The target is a ChrR-like cupin domain-containing protein from Pseudomonadota.

Target sequence: MESILDVIKQEWEQPKGFDPGIEQIVVNDTLDETNKKGIRTRFVRFAPGAKTQVKFIHDYHEEVYLVQGDQILLDEGELQPLQAYQQGHYFTRPAGTFHGPFSSNSGCILLEVHYYNK

Starting antibody Fv, numbered sequentially along each chain: VH: EVQLVESGGSVVQPGRALRLSCAASGIDFYYNRMYWVRQAPGKGLEWLGVIKKFNGDAYYADSVKGRFTISRDNSKNTLYLQMNSLRIEDTAVYYCAKIDSTFSLIPIKSMVWGQGTTVTVSS VL: QSVLTQPRSVSGSPGQSVTISCTGTSSDVGDYSVDSWYQQHPGKAPKFMIYDVRKSDSGVPDRFSGSKSGNTASLIISGLQAEDEADYYCSSKPGNESLVFGGGTQLTVL

Co-folded model of the target and the binder:
């Protein structure tokens, strides 16, 4: 059945472990990390100046579209800017790929899809 | 338009149980977190708990943890509050609520409340 | 007991400005916390007024505004009118799985 969602009526949430100023809206979540199957679709928002502290790695594949604003790749040690990204950039990250940490100067909204190949 | 309608409030004796319902319309209920808040006569607003979207877990204020259970029936777009071992201090108007927000870098949020249902616990 | 502290009451005359304060004890009243204000008239459900320092889109008059400094948020009502007489609550979301209200402030218009 077709589902038409009004994302603007959903509450942004900050799960345990998220850095200050970083929130999400989960749209679809069938991701089963125990059985290595399924998919999760979410939006992530960085408030202006928000940053993460360490690199990320996970055993699911990830695709990310920078919907609005900027995102900055930082080096993990001193959190210095390494590369900047802007609206329209698209990222594909195979499972097991280190990525981040990240910050955002203006703030940003990301669309993320997490999935296992099956 | 979003509408929330509480029901099930009544007069009950201490020690009894009562289940409240909140019928939701105008939203994709499955995709929304839902809140219960109460207000005792002449007192302020007191958050009771939240249930996460989908078939998510519920989380409770210390004052009601262990006595109250929040559940949702996504097929009926209905939120529930099961209240057990009711006490005189549970006398209040009970509201269900949800938060709307704008999809922007700096979101503007608003909360939608029901009109409330009254629970009176007295001997 | 609430971790958000509000004055029990404030008063003002028509046309004046009043400020209702809300002081927290944690980072939930910081730049990355949700700080909200609600208005409640007797016998009515609360009305959502301000998110962070910004008004909701639902018809909140321009005389209502919010501000934040450190652990203190403020609701400011300028050009006070008789219909502004109500109870006012601040709220916060400490962590991801709770919601906290202040004790409420009764505004009297003299």
């Amino acid at each position: 059945m077709e589902s038409i969602l009004d994302v603007i009526k959903q509450e942004w949430e900050q799960p345990k472990g998220f850095d200050p100023g970083i929130e999400q809206i989960v749209v679809n979540d069938t991701l089963d990390e125990t059985n290595k199957k399924g998919i999760r679709t979410r939006f992530v928002r960085f408030a202006p100046g928000a940053k993460t502290q360490v690199k990320f790695i996970h055993d699911y594949h990830e695709e990310v579209y920078l919907v609005q604003g900027d995102q900055i790749l930082l080096d993990e040690g001193e959190l210095q800017p390494l590369q900047a990204y802007q609206q329209g950039h698209y990222f594909t990250r195979p499972a097991g790929t280190f990525h981040g940490p990240f910050s955002s100067n203006s703030g940003c909204i990301l669309l993320e899809v997490h999935y296992y190949n099956k | 338009e979003v509408q929330l309608v509480e029901s099930g409030g009544s007069v009950v004796q201490p020690g009894r149980a009562l289940r409240l319902s909140c019928a939701a319309s105008g939203i994709d209920f499955y995709y929304n977190r839902m809140y219960w808040v109460r207000q005792a006569p002449g007192k302020g607003l007191e958050w009771l708990g939240v249930i996460k979207k989908f078939n998510g877990d519920a989380y409770y204020a210390d004052s009601v943890k262990g006595r109250f259970t929040i559940s949702r029936d996504n097929s009926k777009n209905t939120l529930y509050l099961q209240m057990n071992s009711l006490r005189i201090e549970d006398t209040a108007v009970y509201y269900c609520a949800k938060i709307d927000s704008t999809f922007s870098l700096i979101p503007i949020k608003s909360m939608v409340w029901g009109q409330g249902t009254t629970v009176t616990v007295s001997s | 007991q609430s971790v958000l502290t509000q004055p029990r009451s404030v008063s003002g005359s028509p046309g004046q400005s009043v400020t209702i304060s809300c002081t927290g004890t944690s980072s939930d009243v910081g730049d990355y916390s949700v700080d909200s204000w609600y208005q409640q008239h007797p016998g009515k459900a609360p009305k959502f007024m301000i998110y962070d320092v910004r008004k909701s889109d639902s018809g909140v008059p321009d005389r209502f505004s919010g501000s934040k400094s450190g652990n203190t948020a403020s609701l400011i009502i300028s050009g006070l009118q008789a219909e502004d007489e109500a109870d006012y609550y601040c709220s916060s979301k400490p962590g991801n799985e709770s919601l906290v209200f202040g004790g409420g402030t009764q505004l009297t218009v003299l």

Every structure and binding effect here is computed, not measured.

Is the predicted effect of heavy N55→R + heavy D100→Y on affinity positive, negative, or null? The residues sit in CDR-H2 and CDR-H3, with unknown contacts because the starting design has no reliable placement on the target.

Result: Negative, as modelled. This variant cannot be placed reliably either, so no contacts explain the decline. The starting sequence remains the working design.

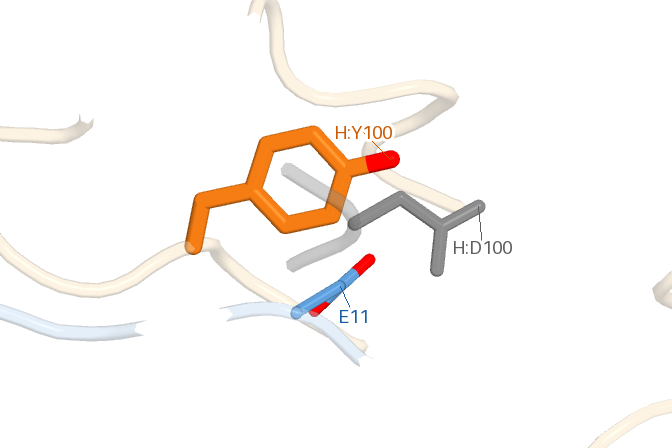
Heavy D100→Y near target E11, with the old binder laid onto the new pose, the old side chain gray, the new one orange and the target blue. These views use one predicted model apiece and draw its polar contacts as dashes; the description keeps to bonds found in a majority of the models.

How is modelled binding affected by heavy R33→K? This CDR-H1 arginine likewise has no contacts that can be assigned.

Result: Positively, by a large predicted margin, and the edit is carried forward. The complex is now well defined, with heavy K33 lying against target E11 and E13 and forming salt bridges to both. Arginine is also positive, so lysine's advantage probably comes from how its smaller tip fits between the glutamates.

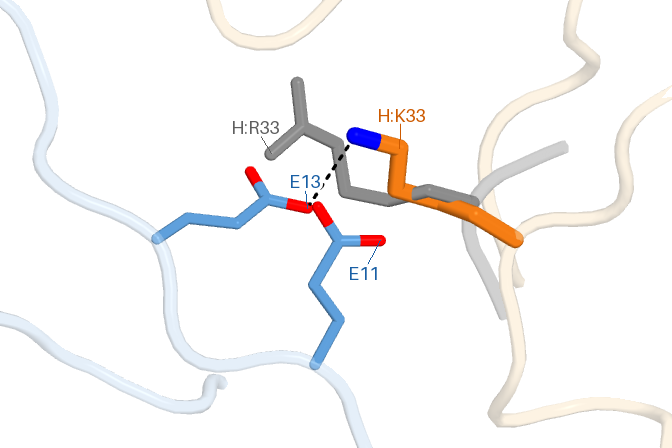
Heavy R33→K beside target E11 and E13.

Claim: the heavy Y31→D variant and the working design are predicted to bind about equally. True or false? This CDR-H1 tyrosine hydrogen-bonds to target S3 and rests on target L5 and V27.

Result: False; the variant is predicted to bind far worse and is dropped. It has no dependable pose. In this sequence context, the ring's nonpolar contacts may provide support that a short, charged aspartate cannot.

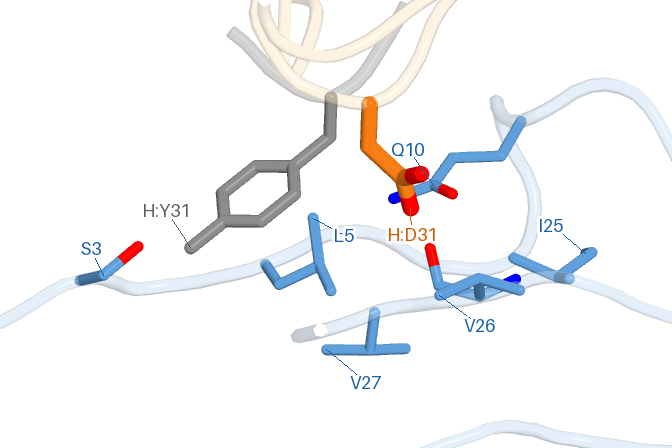
Heavy Y31→D, overlaid on the earlier pose near target S3, L5 and V27.

Heavy S101, in CDR-H3, hydrogen-bonds to the backbone of target Q10. Which prediction fits heavy S101→D: affinity-enhancing, affinity-reducing, or affinity-neutral?

Result: Strongly affinity-reducing in the model, so the serine stays. The binder's placement becomes uncertain. An aspartate right beside heavy D100 may concentrate too much negative charge near target E11.

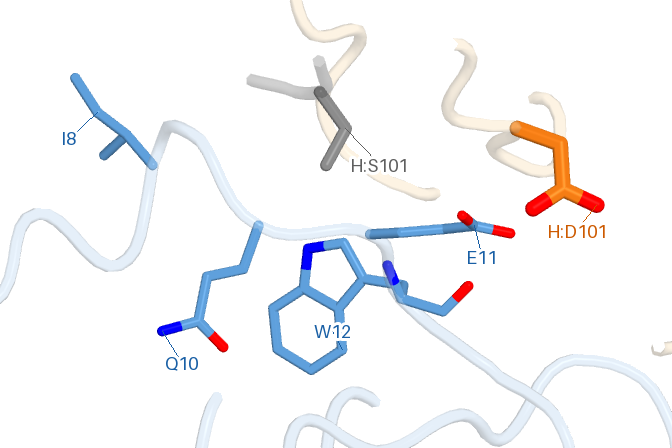
Heavy S101→D, overlaid on the earlier pose near target Q10, E11 and W12.

Is the computed effect of heavy N32→D + heavy K53→T on affinity positive, negative, or null? Heavy N32 in CDR-H1 only grazes target K9 and Q10, while heavy K53 in CDR-H2 hydrogen-bonds to target Q10 and the backbone of target V26.

Result: Negative, with a large predicted loss and no trustworthy pose. Neither edit is kept. Threonine is probably too short to make the lysine's bonds, though the added acid may share the blame.

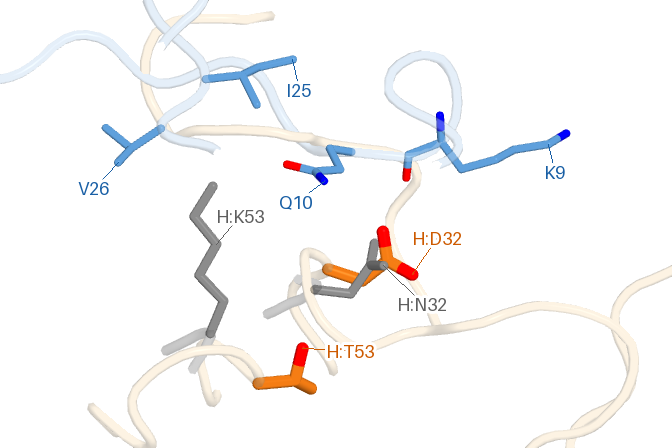
Heavy N32→D + heavy K53→T, overlaid on the earlier pose near target K9, Q10 and V26.

How is predicted binding affected by heavy T102→Y? This CDR-H3 threonine lightly brushes target I8 and W12.

Result: Negatively; computed binding falls sharply, and the edit is discarded. The model no longer settles on a pose, perhaps because the bulky ring is hard to accommodate without rearranging the loop.

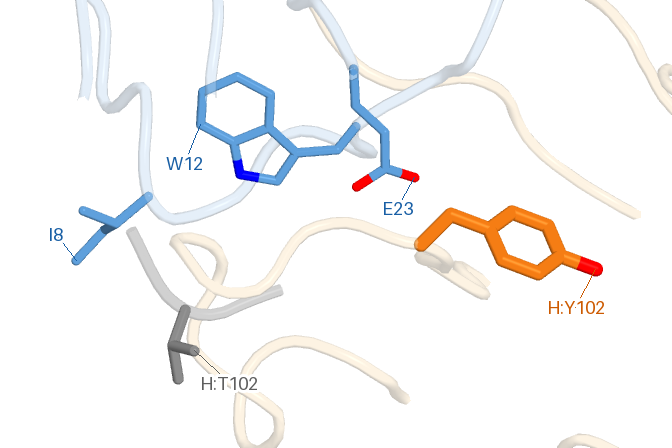
Heavy T102→Y, overlaid on the earlier pose near target I8, W12 and E23.

Claim: heavy K33→R + light K93→Y leaves modelled binding about the same. True or false? Heavy K33 forms salt bridges with target E11 and E13, and light K93 in CDR-L3 also pairs with target E11.

Result: False; the variant is expected to bind far worse, so both lysines stay. Its placement is unreliable, as it was whenever heavy position 33 held arginine before. That reversal could suffice to explain the loss, leaving the light edit's share unknown.

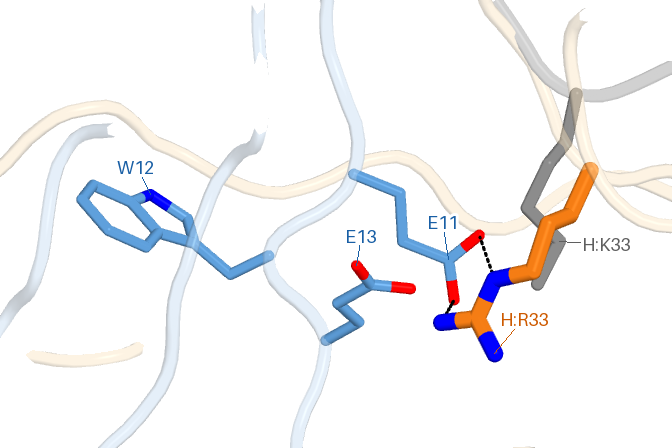
Heavy K33→R beside target E11, W12 and E13.

Heavy K98, at the base of CDR-H3, hydrogen-bonds to the backbone of target K9. Is heavy K98→P predicted to be affinity-enhancing, affinity-reducing, or affinity-neutral?

Result: Affinity-reducing, by a wide computed margin, and the edit is set aside. No convincing pose emerges. Proline cannot donate that hydrogen bond, and its rigid ring may also distort the loop.

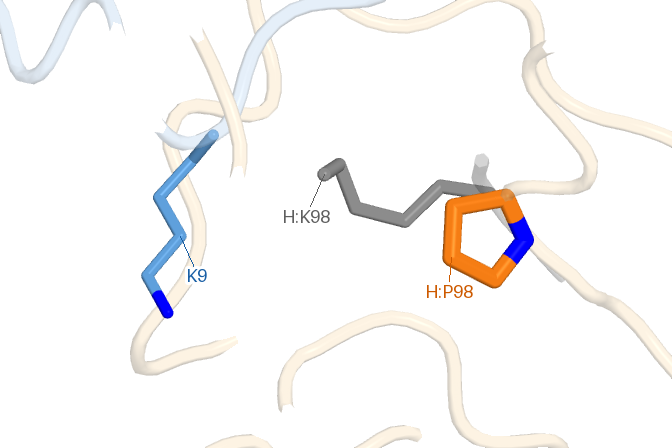
Heavy K98→P, overlaid on the earlier pose near target K9.

Is the modelled effect of heavy D28→E + heavy L105→M on affinity positive, negative, or null? Heavy D28 in CDR-H1 touches target L5 and hydrogen-bonds to the backbone of target D6. Heavy L105 in CDR-H3 nestles against target Q68, G107, C108 and I109, its backbone bonding to target R45.

Result: Strongly negative in the prediction, so the working design stands. The variant cannot be positioned with confidence. Both edits preserve chemical character but lengthen the side chain, suggesting that shape matters at one site or both.

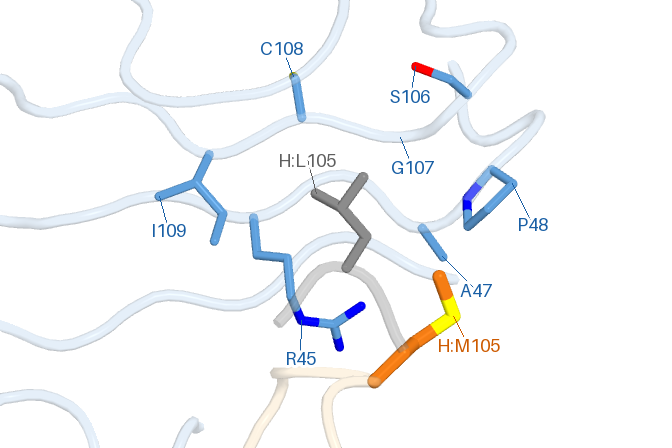
Heavy L105→M, overlaid on the earlier pose near target R45, G107, C108 and I109.

How is computed binding affected by heavy D100→I + heavy K109→R? Both lie in CDR-H3, where heavy D100 rests against target K9 in a salt bridge and heavy K109 pairs with target E23.

Result: Positively; predicted binding improves, and both edits join the working design. Heavy I100 gives up the salt bridge but still touches target K9. Heavy R109 keeps the bridge to target E23, although it approaches the like charge of target R45. Isoleucine may suit the lysine's hydrocarbon stem while reducing the loop's negative charge, but neither edit can be credited alone.

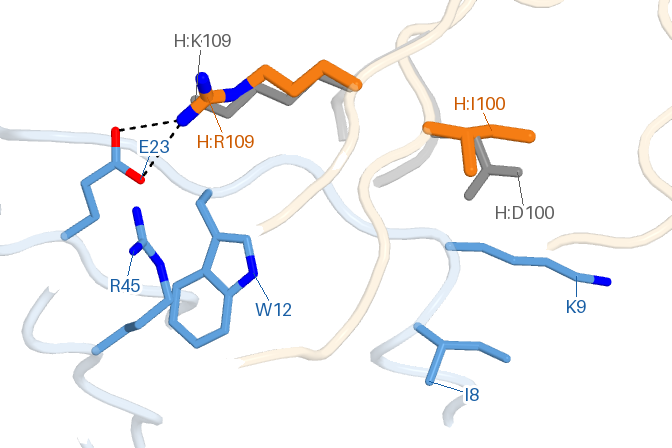
Heavy D100→I + heavy K109→R with target K9, E23 and R45.

Claim: the light S33→N variant and the working design have about equal predicted affinity. True or false? This CDR-L1 serine makes no consistent contact with the target.

Result: True, about equal as modelled, and the edit is not adopted. The asparagine makes no lasting contact either, which probably explains why it matters so little.

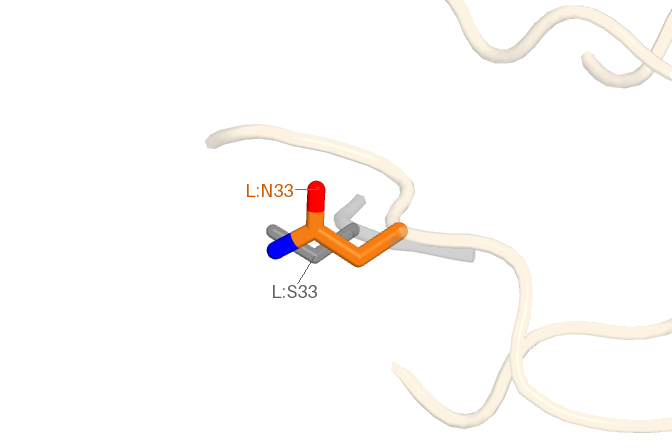
Light S33→N, with no target residue near enough to draw.

Heavy S101 now follows an isoleucine and only skims target residues I8 through W12. In this setting, is heavy S101→D computed to be affinity-enhancing, affinity-reducing, or affinity-neutral?

Result: Affinity-neutral in the prediction, so the working design is unchanged. Heavy D101 forms a backbone-to-backbone hydrogen bond with target Q10, lies against target E11 and W12, and bonds to the latter's backbone. Backbone bonding to target R45 shifts from heavy L105 to heavy T102 and S104, while heavy Y31 loses target V27 and heavy P107 loses target W12. These gains and losses may cancel. The earlier penalty is gone, plausibly because heavy position 100 is no longer acidic.

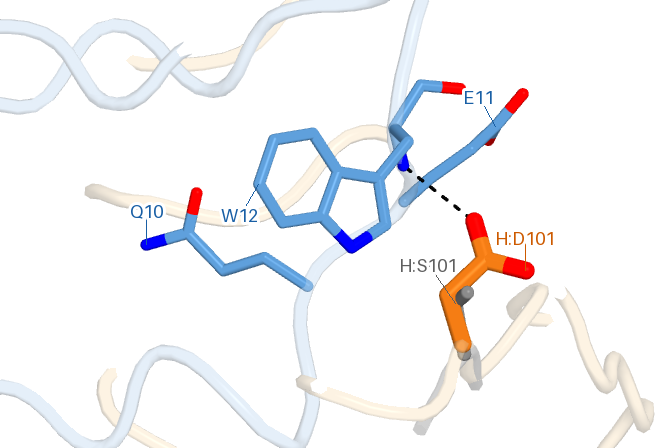
Heavy S101→D with target Q10, E11 and W12.

Is the expected effect of heavy T102→Y + heavy S104→F + light N96→D on affinity positive, negative, or null? In CDR-H3, the backbone of heavy T102 hydrogen-bonds to target W12, and heavy S104 just reaches target R45 and I109. Light N96 in CDR-L3 touches target E13 and bonds to the backbone of target Q14.

Result: Negative, with a large predicted drop, and none of the edits is kept. Heavy F104 gains packing against target V7, I8, W12 and I109, but heavy F103 loses its hold on target V7 and I8, and heavy Y102 loses the bond to target W12. Light D96 puts negative charge beside target E13, whose salt bridge with heavy K52 disappears. Competition between rings and charge repulsion could each outweigh the contacts gained here and elsewhere.

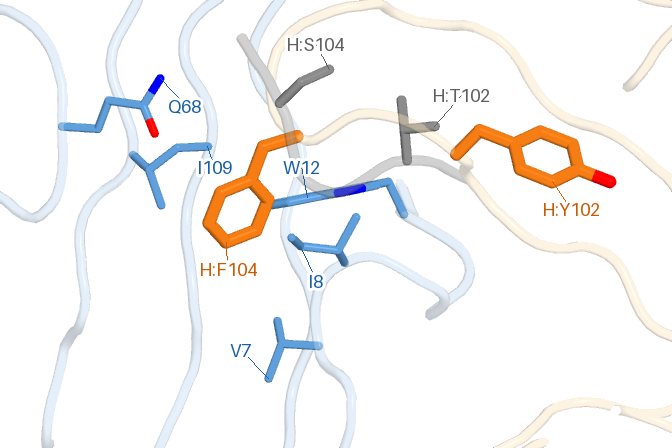
Heavy T102→Y + heavy S104→F with target V7, I8, W12 and I109.

How is modelled binding affected by heavy Y31→D + heavy N32→S + heavy S101→D? Heavy Y31 rests on target L5 and V27, heavy N32 grazes target K9 and Q10, and heavy S101 skims target I8 through W12.

Result: Positively; the variant is predicted to bind better and becomes the working design. Heavy D31 still touches target L5, and its backbone now hydrogen-bonds to target Q10. Heavy D101 again engages target Q10, E11 and W12. Heavy S32 has no stable contact, and heavy D28 no longer lies against target L5. Alone, heavy Y31→D hurt an earlier design and heavy S101→D was at best neutral, so the gain may reflect cooperation between the loops around target Q10, though the serine's contribution is not isolated.

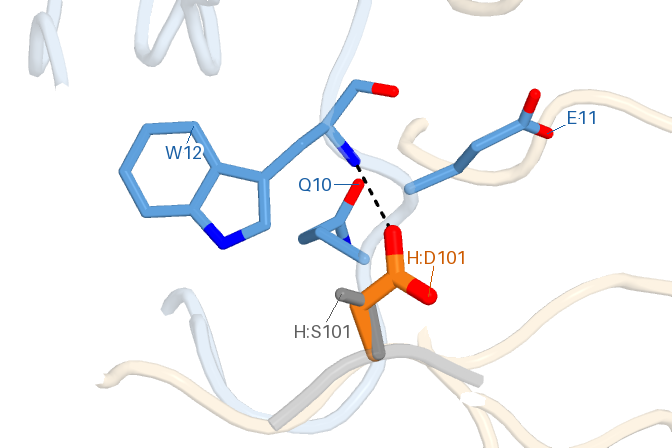
Heavy S101→D beside target Q10, E11 and W12.

Claim: heavy L105→I + heavy I106→L leaves predicted binding about the same. True or false? In CDR-H3, heavy L105 contacts target Q68, G107, C108 and I109 and bonds through its backbone to target R45, while heavy I106 leans on target P48.

Result: True; computed binding is about equal, and the swap is not retained. Both positions keep their contacts, and heavy I105 also reaches target P48. Elsewhere, heavy R109 gains a bond to the backbone of target W12, while heavy K33 loses packing against target E13. These branched isomers seem to cover the patch similarly well.

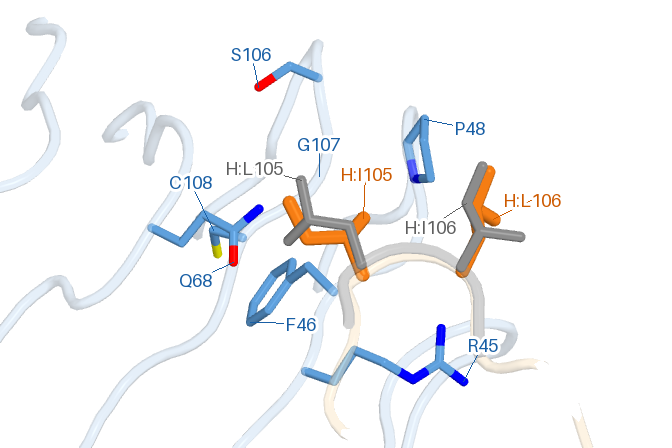
Heavy L105→I + heavy I106→L with target R45, P48, Q68, G107 and C108.

The best design overall carries Y31→D + N32→S + R33→K + D100→I + S101→D + K109→R, all in the heavy chain. It has a confidently modelled interface and is predicted to bind far better than the start.

Final sequence: VH: EVQLVESGGSVVQPGRALRLSCAASGIDFYDSKMYWVRQAPGKGLEWLGVIKKFNGDAYYADSVKGRFTISRDNSKNTLYLQMNSLRIEDTAVYYCAKIIDTFSLIPIRSMVWGQGTTVTVSS VL: QSVLTQPRSVSGSPGQSVTISCTGTSSDVGDYSVDSWYQQHPGKAPKFMIYDVRKSDSGVPDRFSGSKSGNTASLIISGLQAEDEADYYCSSKPGNESLVFGGGTQLTVL

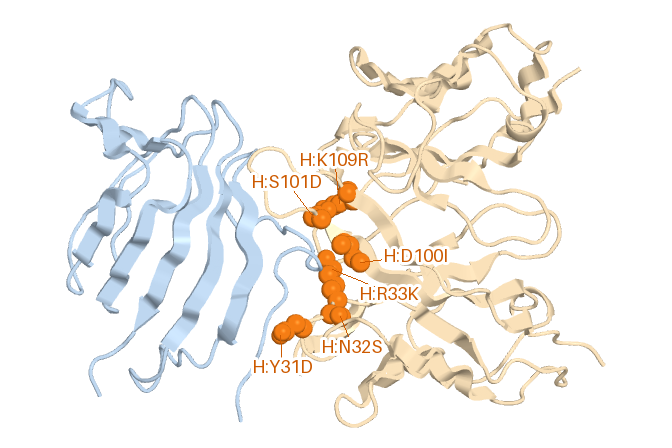
The whole final complex, with the target pale blue, the binder pale orange and side chains that differ from the start as orange spheres.

Against this target, the predictions favor lysines around the acidic pair, target E11 and E13. The clearest case is heavy K33, where arginine is a poor substitute, and heavy K52 and light K93 add further salt bridges. Hydrogen bonds from heavy K53 and K98 hold target K9, Q10 and V26, while heavy D101 follows target Q10 through W12.

The models also favor a nonpolar stretch in CDR-H3. Aromatic heavy F103 covers target V7, I8, W12, F43 and I109, and leucine or isoleucine at heavy 105 and 106 fits the patch around target P48, Q68 and I109.

They disfavor proline at heavy 98, tyrosine at heavy 102, and acids at both heavy 100 and 101. Combined edits suggest, less firmly, avoiding a short residue at heavy 53, a ring at heavy 104 and an acid at light 96. Aspartates at heavy 31 and 101 are favored only in context, appearing together alongside heavy S32, I100 and R109.